# Side-chain replacements in an antibody Fv against a Bacteroidota phosphoesterase

The target was a phosphoesterase from Bacteroidota, with the sequence: MKRIGLLSDTHAYWDERYIKYFSECDEIWHAGDIGSMEIVDKFQSFKPFRAVYGNIDGQDIRAIYSKHLRFTVEGADIWMTHIGGYPGKYDREVIPEIYRNPPDLFISGHSHILKVLYDKTLKLLHINPGAAGKYGFHKKRTLVRFTIDNKMFKDLEVIELGEK

The starting antibody Fv had the sequences: VH: EVQLVQSGAEVKKPGSSVKVSCKASGYTSTRYTVSWVRQAPGQGLEWMGEIFPFYDVAYYAQKFQGRVTITADESTSTAYMELSSLRSEDTAVYYCARRAFEDDNWEEYWGQGTLVTVSS VL: NFMLTQPHSVSESPGKTVTISCTRSSGSSDNFYVQWYQQRPGSAPTTVIYRDSNRASGVPDRFSGSIDSSSNSASLTISGLKTEDEADYYCQSADEFTSGIVFGGGTKLTVL

The predicted pose of the binder on its target:
Amino acid sequence: MKRIGLLSDTHAYWDERYIKYFSECDEIWHAGDIGSMEIVDKFQSFKPFRAVYGNIDGQDIRAIYSKHLRFTVEGADIWMTHIGGYPGKYDREVIPEIYRNPPDLFISGHSHILKVLYDKTLKLLHINPGAAGKYGFHKKRTLVRFTIDNKMFKDLEVIELGEK
Amino acid sequence: EVQLVQSGAEVKKPGSSVKVSCKASGYTSTRYTVSWVRQAPGQGLEWMGEIFPFYDVAYYAQKFQGRVTITADESTSTAYMELSSLRSEDTAVYYCARRAFEDDNWEEYWGQGTLVTVSS
Amino acid sequence: NFMLTQPHSVSESPGKTVTISCTRSSGSSDNFYVQWYQQRPGSAPTTVIYRDSNRASGVPDRFSGSIDSSSNSASLTISGLKTEDEADYYCQSADEFTSGIVFGGGTKLTVL
């Protein structure tokens, strides 16, 4: 099994609680709008790190990371992209491929709003971890943790970060 | 005290471009956004886009995509907005607004506005 | 498309209380902060309320902001109305789908 720490939209803001709440995770996944290479360096030095770039990420981050990441963990097919939409309202760029070859888990960010939805038609789980950073007009800062075991997603937990 | 001073009023012909500047003076955060907002005569406020100068990344409202370019020069604390292919409906007052990127304290400043008149 | 809807105009007498509404067409008022701006004729907008209910520096405590989750709306309330409060008022929030900034249509406040 693999324990996953998932966040998005840090916008160059580092919070030591990212390390605290992800300390028992096996991998860290970032759904884009990282904001600076300082954030990348800190996560890479902490644990195995997967990321996509978002709309505010500069060329230094885009040189390392892709817009879309498709990969397998514990037999589960994962697709992560920053601007992806959600079940019923997928982004136009995503629509052709997600219907042709749906993943088991579709992760997006961008909206800064936590969502956990199941698409019954495509039989996929959608997670948007919300925004972990302080930039924007969102009221809630969030992290997500979950476990992947033999293609199953378990123990999903939302961590709300307060203003500190 | 932070001040945002914009360039002076301009009169332009249809089809031309305009470039409005917005210079900040006084103490400012290094992590901020500069938004551009316009207001046509007798109308409300309309967001055009913003820039994150620290990252040199700009983001635009869909309506203005392809016609607006927003840039910044950190060495002079100046942001710029250039609007191309001007039409009469682009006649408006153009404002810059600067907000601290980190939201520990709400710091928001507006420029005085720049009137752009597009006439045939 | 996402909109913030405000009444076109409101009026009230000095010393009384006025409330200006701001209703979201989509998304949730529980997920995004609302800011309020005052614009006097010939002037740039200034911040009155940020993050739903916090007064900007120098704003009198007779200005208050609130959220009504059941109607998906925000309100700006001005008590003890003074003639200097006569201005246009705009709400502002973000589109849940694009994260783009959107202003309401504006409300002209007249103090009679």

The site lay mostly in loops. In the starting complex, target Y135 met heavy-chain T33, E50, F52 and F101, while target F137 lay among heavy-chain W106 and residues of light-chain CDR-L1 and CDR-L3. Target K115, K134 and K139 formed salt bridges with the antibody, and heavy-chain CDR-H2 covered target G35 and I56. Residues are numbered sequentially along each chain, not by an antibody convention.

All structures and binding changes were computed predictions, not measurements. Each mutant was made from, and compared with, the best design up to that point, called the template.

1. Replacement of N with D at light-chain position 31 made predicted binding much stronger. Both residues rested against target I113 and formed a main-chain hydrogen bond with target K139, so the contacts did not explain the gain. The added negative charge may have suited the lysines around this part of the site. This mutant became the template.

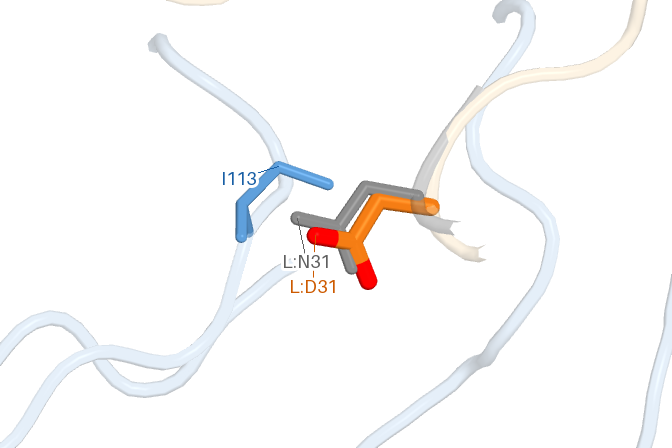
Light-chain N to D at position 31 beside target I113, with the old side chain gray, the new one orange and the target blue. Here and below, any dashes link polar atoms that lie close in one sampled model; the text goes by what most predictions agree on, which may be fewer bonds.

2. Three light-chain replacements, Y to M at position 33, D to E at position 52 and F to A at position 97, together gave a far poorer predicted binder. In the template, these positions had respectively held target F137 to K139, paired with K139, and touched Y86 and K89. The mutant could not be placed reliably on the target, leaving the cause unresolved, and the template was kept.

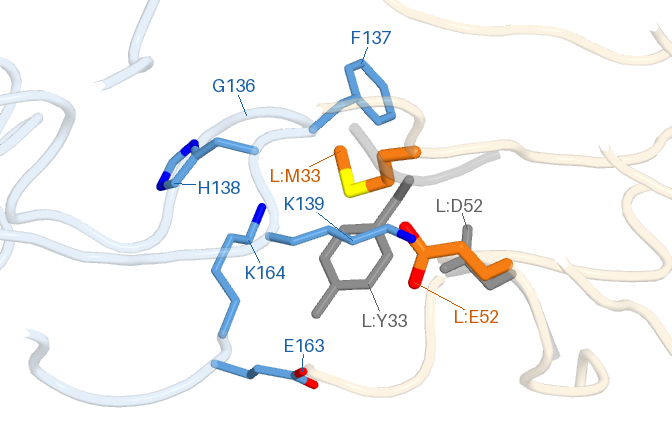
Light-chain Y to M at position 33 and D to E at position 52, overlaid on the template's pose near target G136 to K139.

3. With Y to F at heavy-chain position 55 and S to Q at light-chain position 99, the modelled interface improved. Heavy-chain F55 gave up the hydrogen bond to the target G35 backbone but extended its packing to target H11 and A12, suggesting that the hydroxyl was dispensable. Light-chain Q99 hydrogen-bonded to the target backbone at S111 instead of H110. Heavy-chain R31 and Y59 also gained hydrogen bonds to target A12 and N55, respectively. Neither replacement could be credited alone, and both were carried forward.

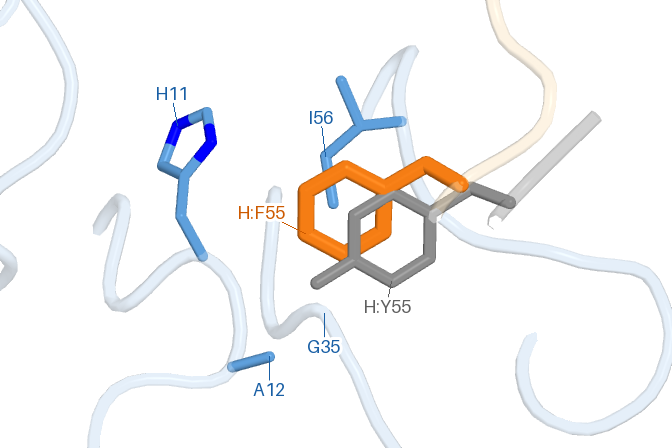
Heavy-chain Y to F at position 55, with target H11, A12, G35 and I56.

4. Changing D to N at light-chain position 52 was computed to be unfavorable. The salt bridge to target K139 gave way to a glancing contact, and light-chain S29 lost its hydrogen bond to the same lysine. Because D and N are similar in size, the missing charge was the likely cause. The template retained D.

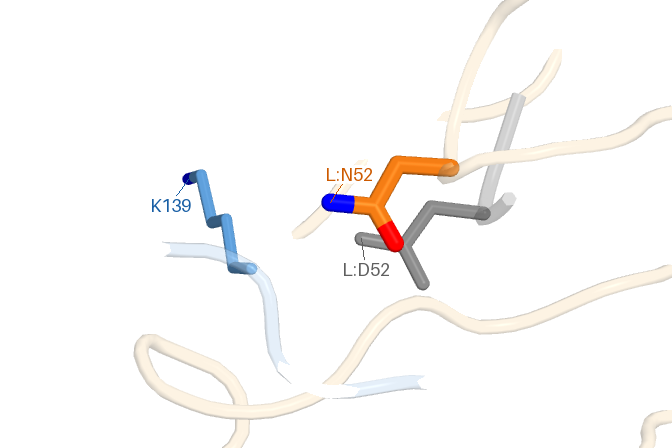
Light-chain D to N at position 52, with target K139.

5. A mutant combining heavy-chain E to Y at position 50 and F to V at position 55 with light-chain Y to Q at position 33 was predicted to bind much worse. No dependable pose emerged. The replacements put at risk, respectively, a hydrogen bond to target Y135, packing around target G35 and packing along target F137 to K139, but their effects could not be separated. None was kept.

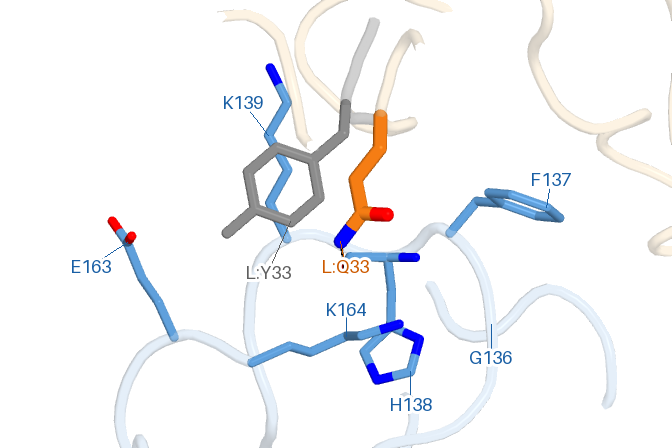
Light-chain Y to Q at position 33, with target G136 to K139, E163 and K164.

6. When E to W at heavy-chain position 102 was paired with I to D at light-chain position 101, the modelled interface deteriorated sharply. The tryptophan reached target A12 and Y13, whereas the glutamate had made no consistent contact. The aspartate, however, largely lost the isoleucine's packing against target F137. Placing a charge beside that ring was plausibly costly, although this was not tested alone. The template stood.

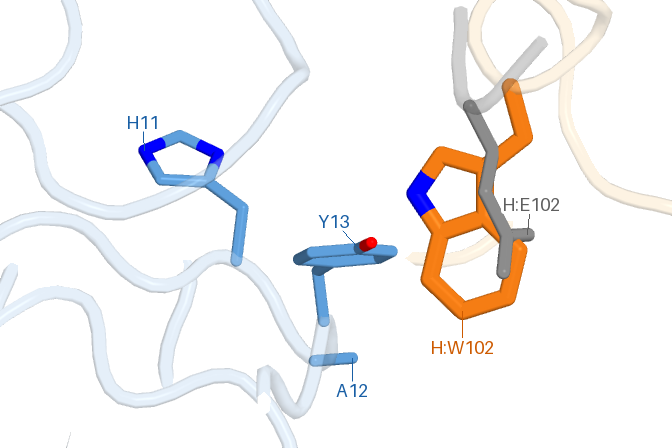
Heavy-chain E to W at position 102, with target H11, A12 and Y13.

7. Replacing Q with T at light-chain position 92 left predicted binding essentially unchanged. The shorter side chain no longer reached target F137, which suggested that this particular contact contributed little. The replacement was not adopted.

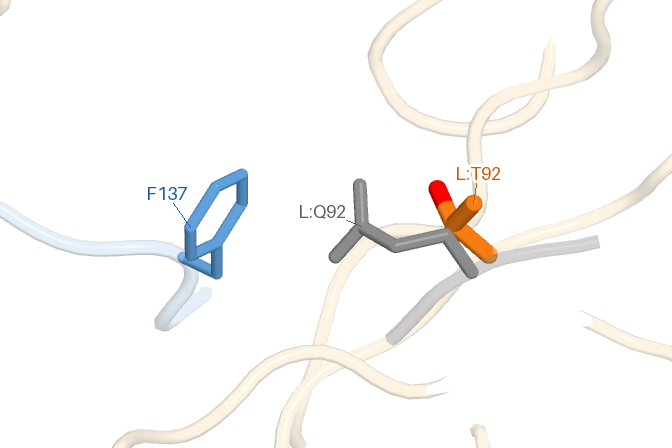
Light-chain Q to T at position 92, with target F137.

8. The light-chain combination of D to Y at position 31, D to Q at position 52 and I to W at position 101 was computed to be highly unfavorable. Light-chain Y31 preserved the earlier contacts, while Q52 exchanged the salt bridge to target K139 for a hydrogen bond and packing. Light-chain W101 still met target F137, but light-chain Y33 and Q35 lost touch with it. Lost charge and crowding may both have contributed, and the mutant was set aside.

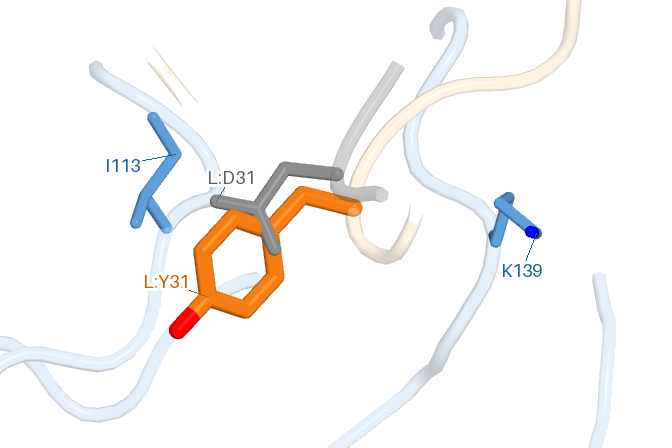
Light-chain D to Y at position 31 in the combined mutant, with target I113 and K139.

9. On its own, D to Y at light-chain position 31 gave weaker predicted binding. Contacts with target I113 and the K139 backbone persisted, although light-chain Y33 again stopped packing against target F137. Since D had outperformed both N and Y with the same direct contacts, a preference for negative charge was a reasonable inference. D remained in the template.

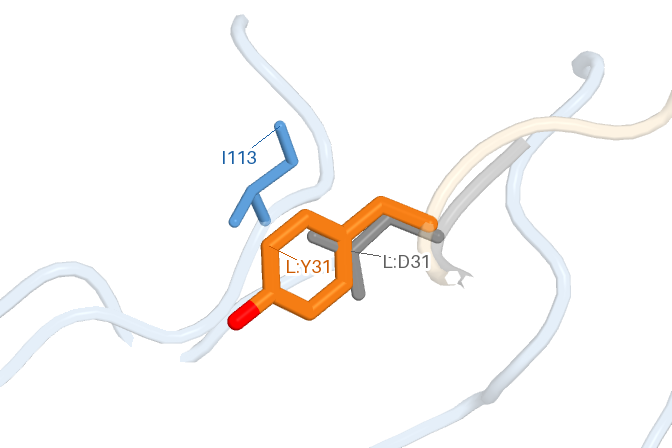
Light-chain D to Y at position 31 alone, with target I113.

10. The mutant with F to G at light-chain position 97 was predicted to bind about as well as the template. Removing the ring abolished packing against target Y86 and K89, so these contacts appeared to offer little net benefit. The template was left as it was.

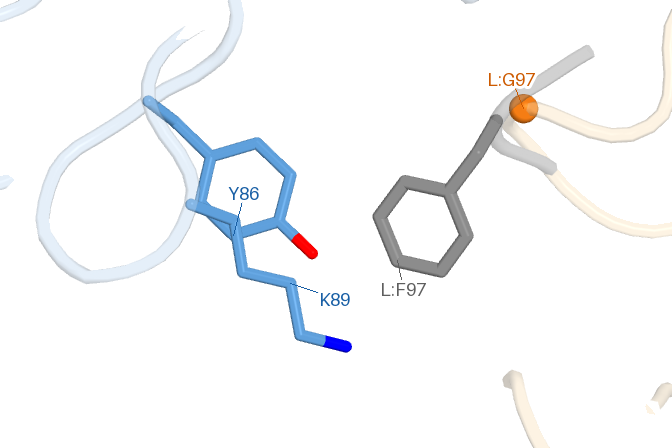
Light-chain F to G at position 97, with target Y86 and K89.

11. Predicted binding was far weaker after R to Y at heavy-chain position 99. The arginine had lain against target F137, which the tyrosine scarcely reached. That small difference did not account well for so large an effect; a rigid ring may have fitted poorly at the base of CDR-H3. R was retained.

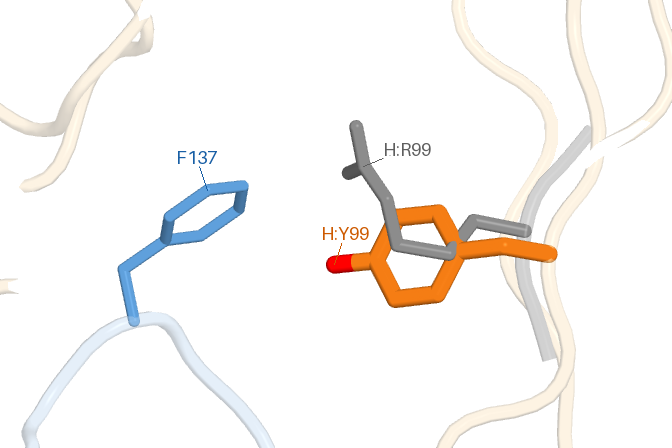
Heavy-chain R to Y at position 99, with target F137.

12. Changing F to I at heavy-chain position 101 produced a poorer predicted binder. Both side chains touched target Y135, but a branched aliphatic group may have matched its ring less well than an aromatic one. Some packing on target N55 and F137 also disappeared elsewhere. The mutant was not taken further.

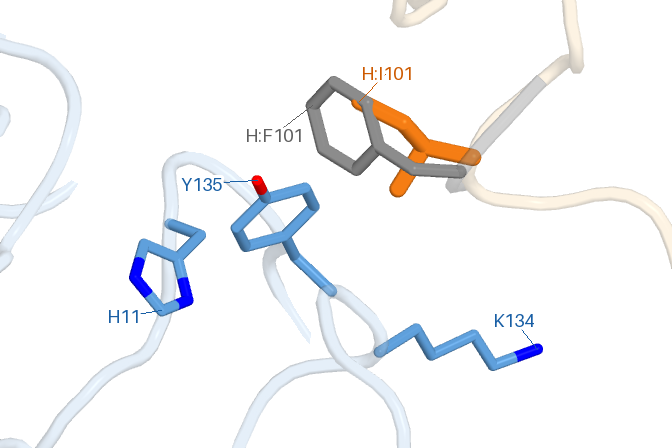
Heavy-chain F to I at position 101, with target H11, K134 and Y135.

13. Changing F to L at heavy-chain position 52 was computed to be favorable. Leucine maintained the contact with target Y135, and heavy-chain Y59 moved its packing from target N55 to Y135, perhaps because the smaller neighbor left room. The contacts lost elsewhere matched those in the preceding mutant, so they probably decided neither outcome. This mutant became the template.

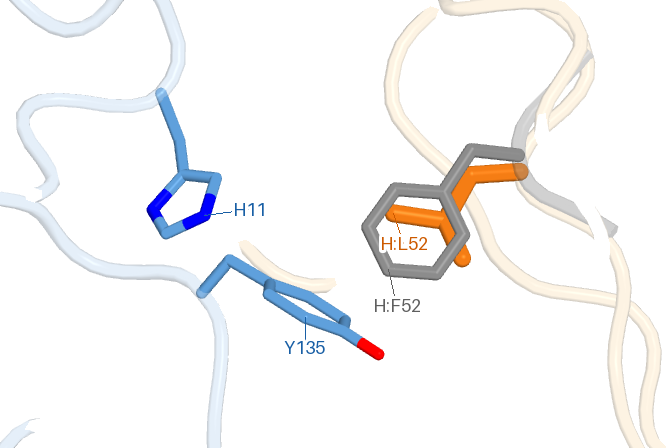
Heavy-chain F to L at position 52, with target H11 and Y135.

14. A mutant carrying heavy-chain F to Y at position 101, with light-chain Y to I at position 33 and I to V at position 101, was predicted to bind better. Heavy-chain Y101 stayed against target Y135, and light-chain V101 against target F137. Light-chain I33 kept the main-chain hydrogen bond to F137 and, along with light-chain F32, added packing on it. This may have outweighed losses that included the salt bridge from heavy-chain D104 to target K134, though no replacement was isolated. All three entered the template.

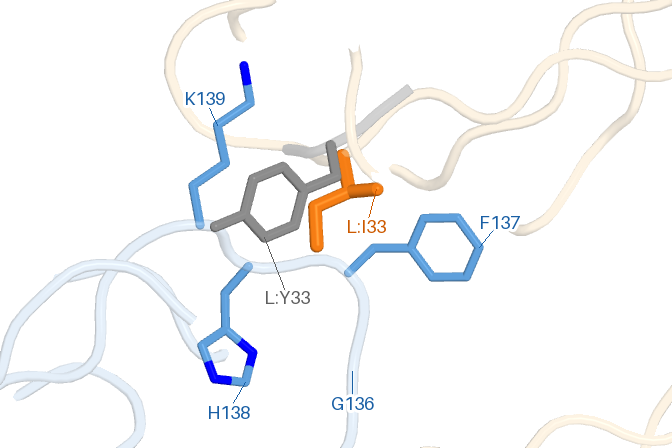
Light-chain Y to I at position 33, with target G136, F137, H138 and K139.

15. With heavy-chain V to Y at position 57 and E to D at position 102, plus light-chain D to N at position 31, the modelled interface deteriorated greatly. The antibody shifted on the target. Heavy-chain Y57 gained a hydrogen bond to target N55, but heavy-chain D102 lost the contact with target K134, and light-chain N31 bonded to the target backbone at F137 instead of K139. Heavy-chain E50 and L52 also disengaged from target Y135. New polar contacts from CDR-H3 apparently failed to compensate, and the template was kept.

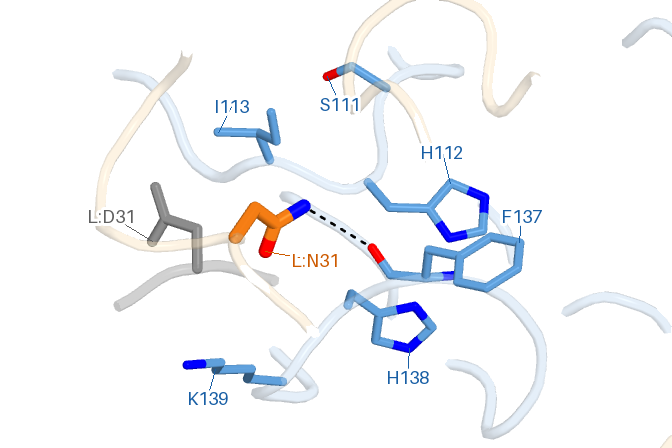
Light-chain D to N at position 31, with target S111 to I113 and F137 to K139.

16. Pairing R to G at heavy-chain position 31 with A to I at light-chain position 94 made predicted binding much weaker. The arginine had hydrogen-bonded to the target A12 backbone, and the alanine had sat against target F137. The mutant's pose was too uncertain to show whether a lost bond or crowding of F137 was responsible. Neither replacement was retained.

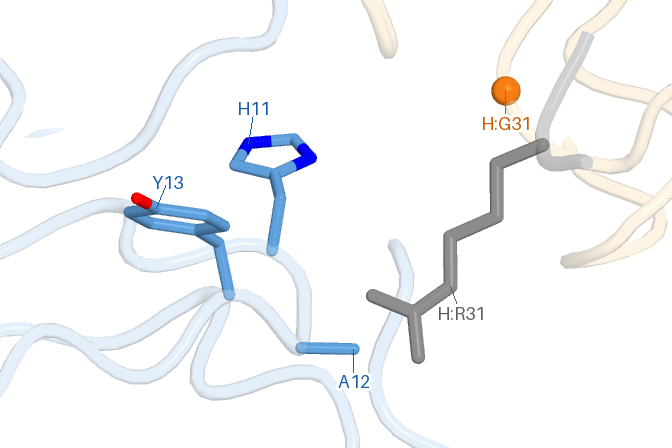
Heavy-chain R to G at position 31, with target H11, A12 and Y13.

The best design overall was mutant 14, with the sequences: VH: EVQLVQSGAEVKKPGSSVKVSCKASGYTSTRYTVSWVRQAPGQGLEWMGEILPFFDVAYYAQKFQGRVTITADESTSTAYMELSSLRSEDTAVYYCARRAYEDDNWEEYWGQGTLVTVSS VL: NFMLTQPHSVSESPGKTVTISCTRSSGSSDDFIVQWYQQRPGSAPTTVIYRDSNRASGVPDRFSGSIDSSSNSASLTISGLKTEDEADYYCQSADEFTQGVVFGGGTKLTVL

Its interface was modelled with confidence, and it was predicted to bind far better than the starting Fv. It differed from the start by heavy-chain L52, F55 and Y101 and light-chain D31, I33, Q99 and V101.

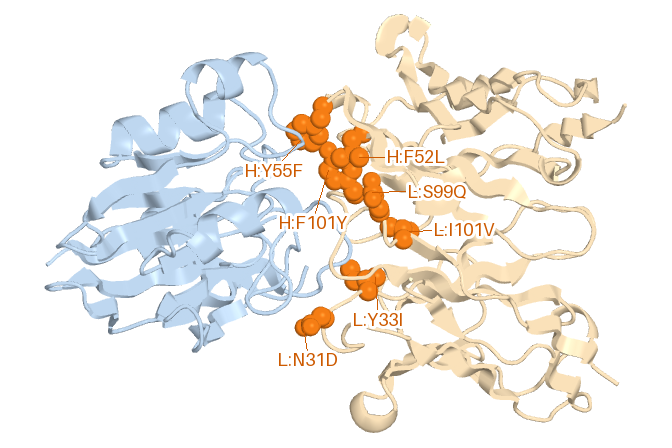
The final complex, with the target pale blue, the antibody pale orange and the side chains that differ from the start as orange spheres.

Taken together, the predictions favored close packing around target Y135 and F137, with acidic residues near target K139. Single replacements supported D at light-chain positions 31 and 52, R at heavy-chain position 99 beside F137, and, against Y135, L at heavy-chain position 52 and an aromatic ring at heavy-chain position 101. Combined replacements gave less direct support for F at heavy-chain position 55, the hydrogen bond from heavy-chain E50, and compact nonpolar residues at light-chain positions 33, 94 and 101 around F137. Light-chain positions 92 and 97 tolerated smaller side chains.

The predictions argued against neutralizing the light-chain aspartates near K139, or placing Y at heavy-chain position 99 or I at heavy-chain position 101. More tentatively, they favored keeping charge and extra bulk out of light-chain positions 94 and 101, where the antibody enclosed target F137.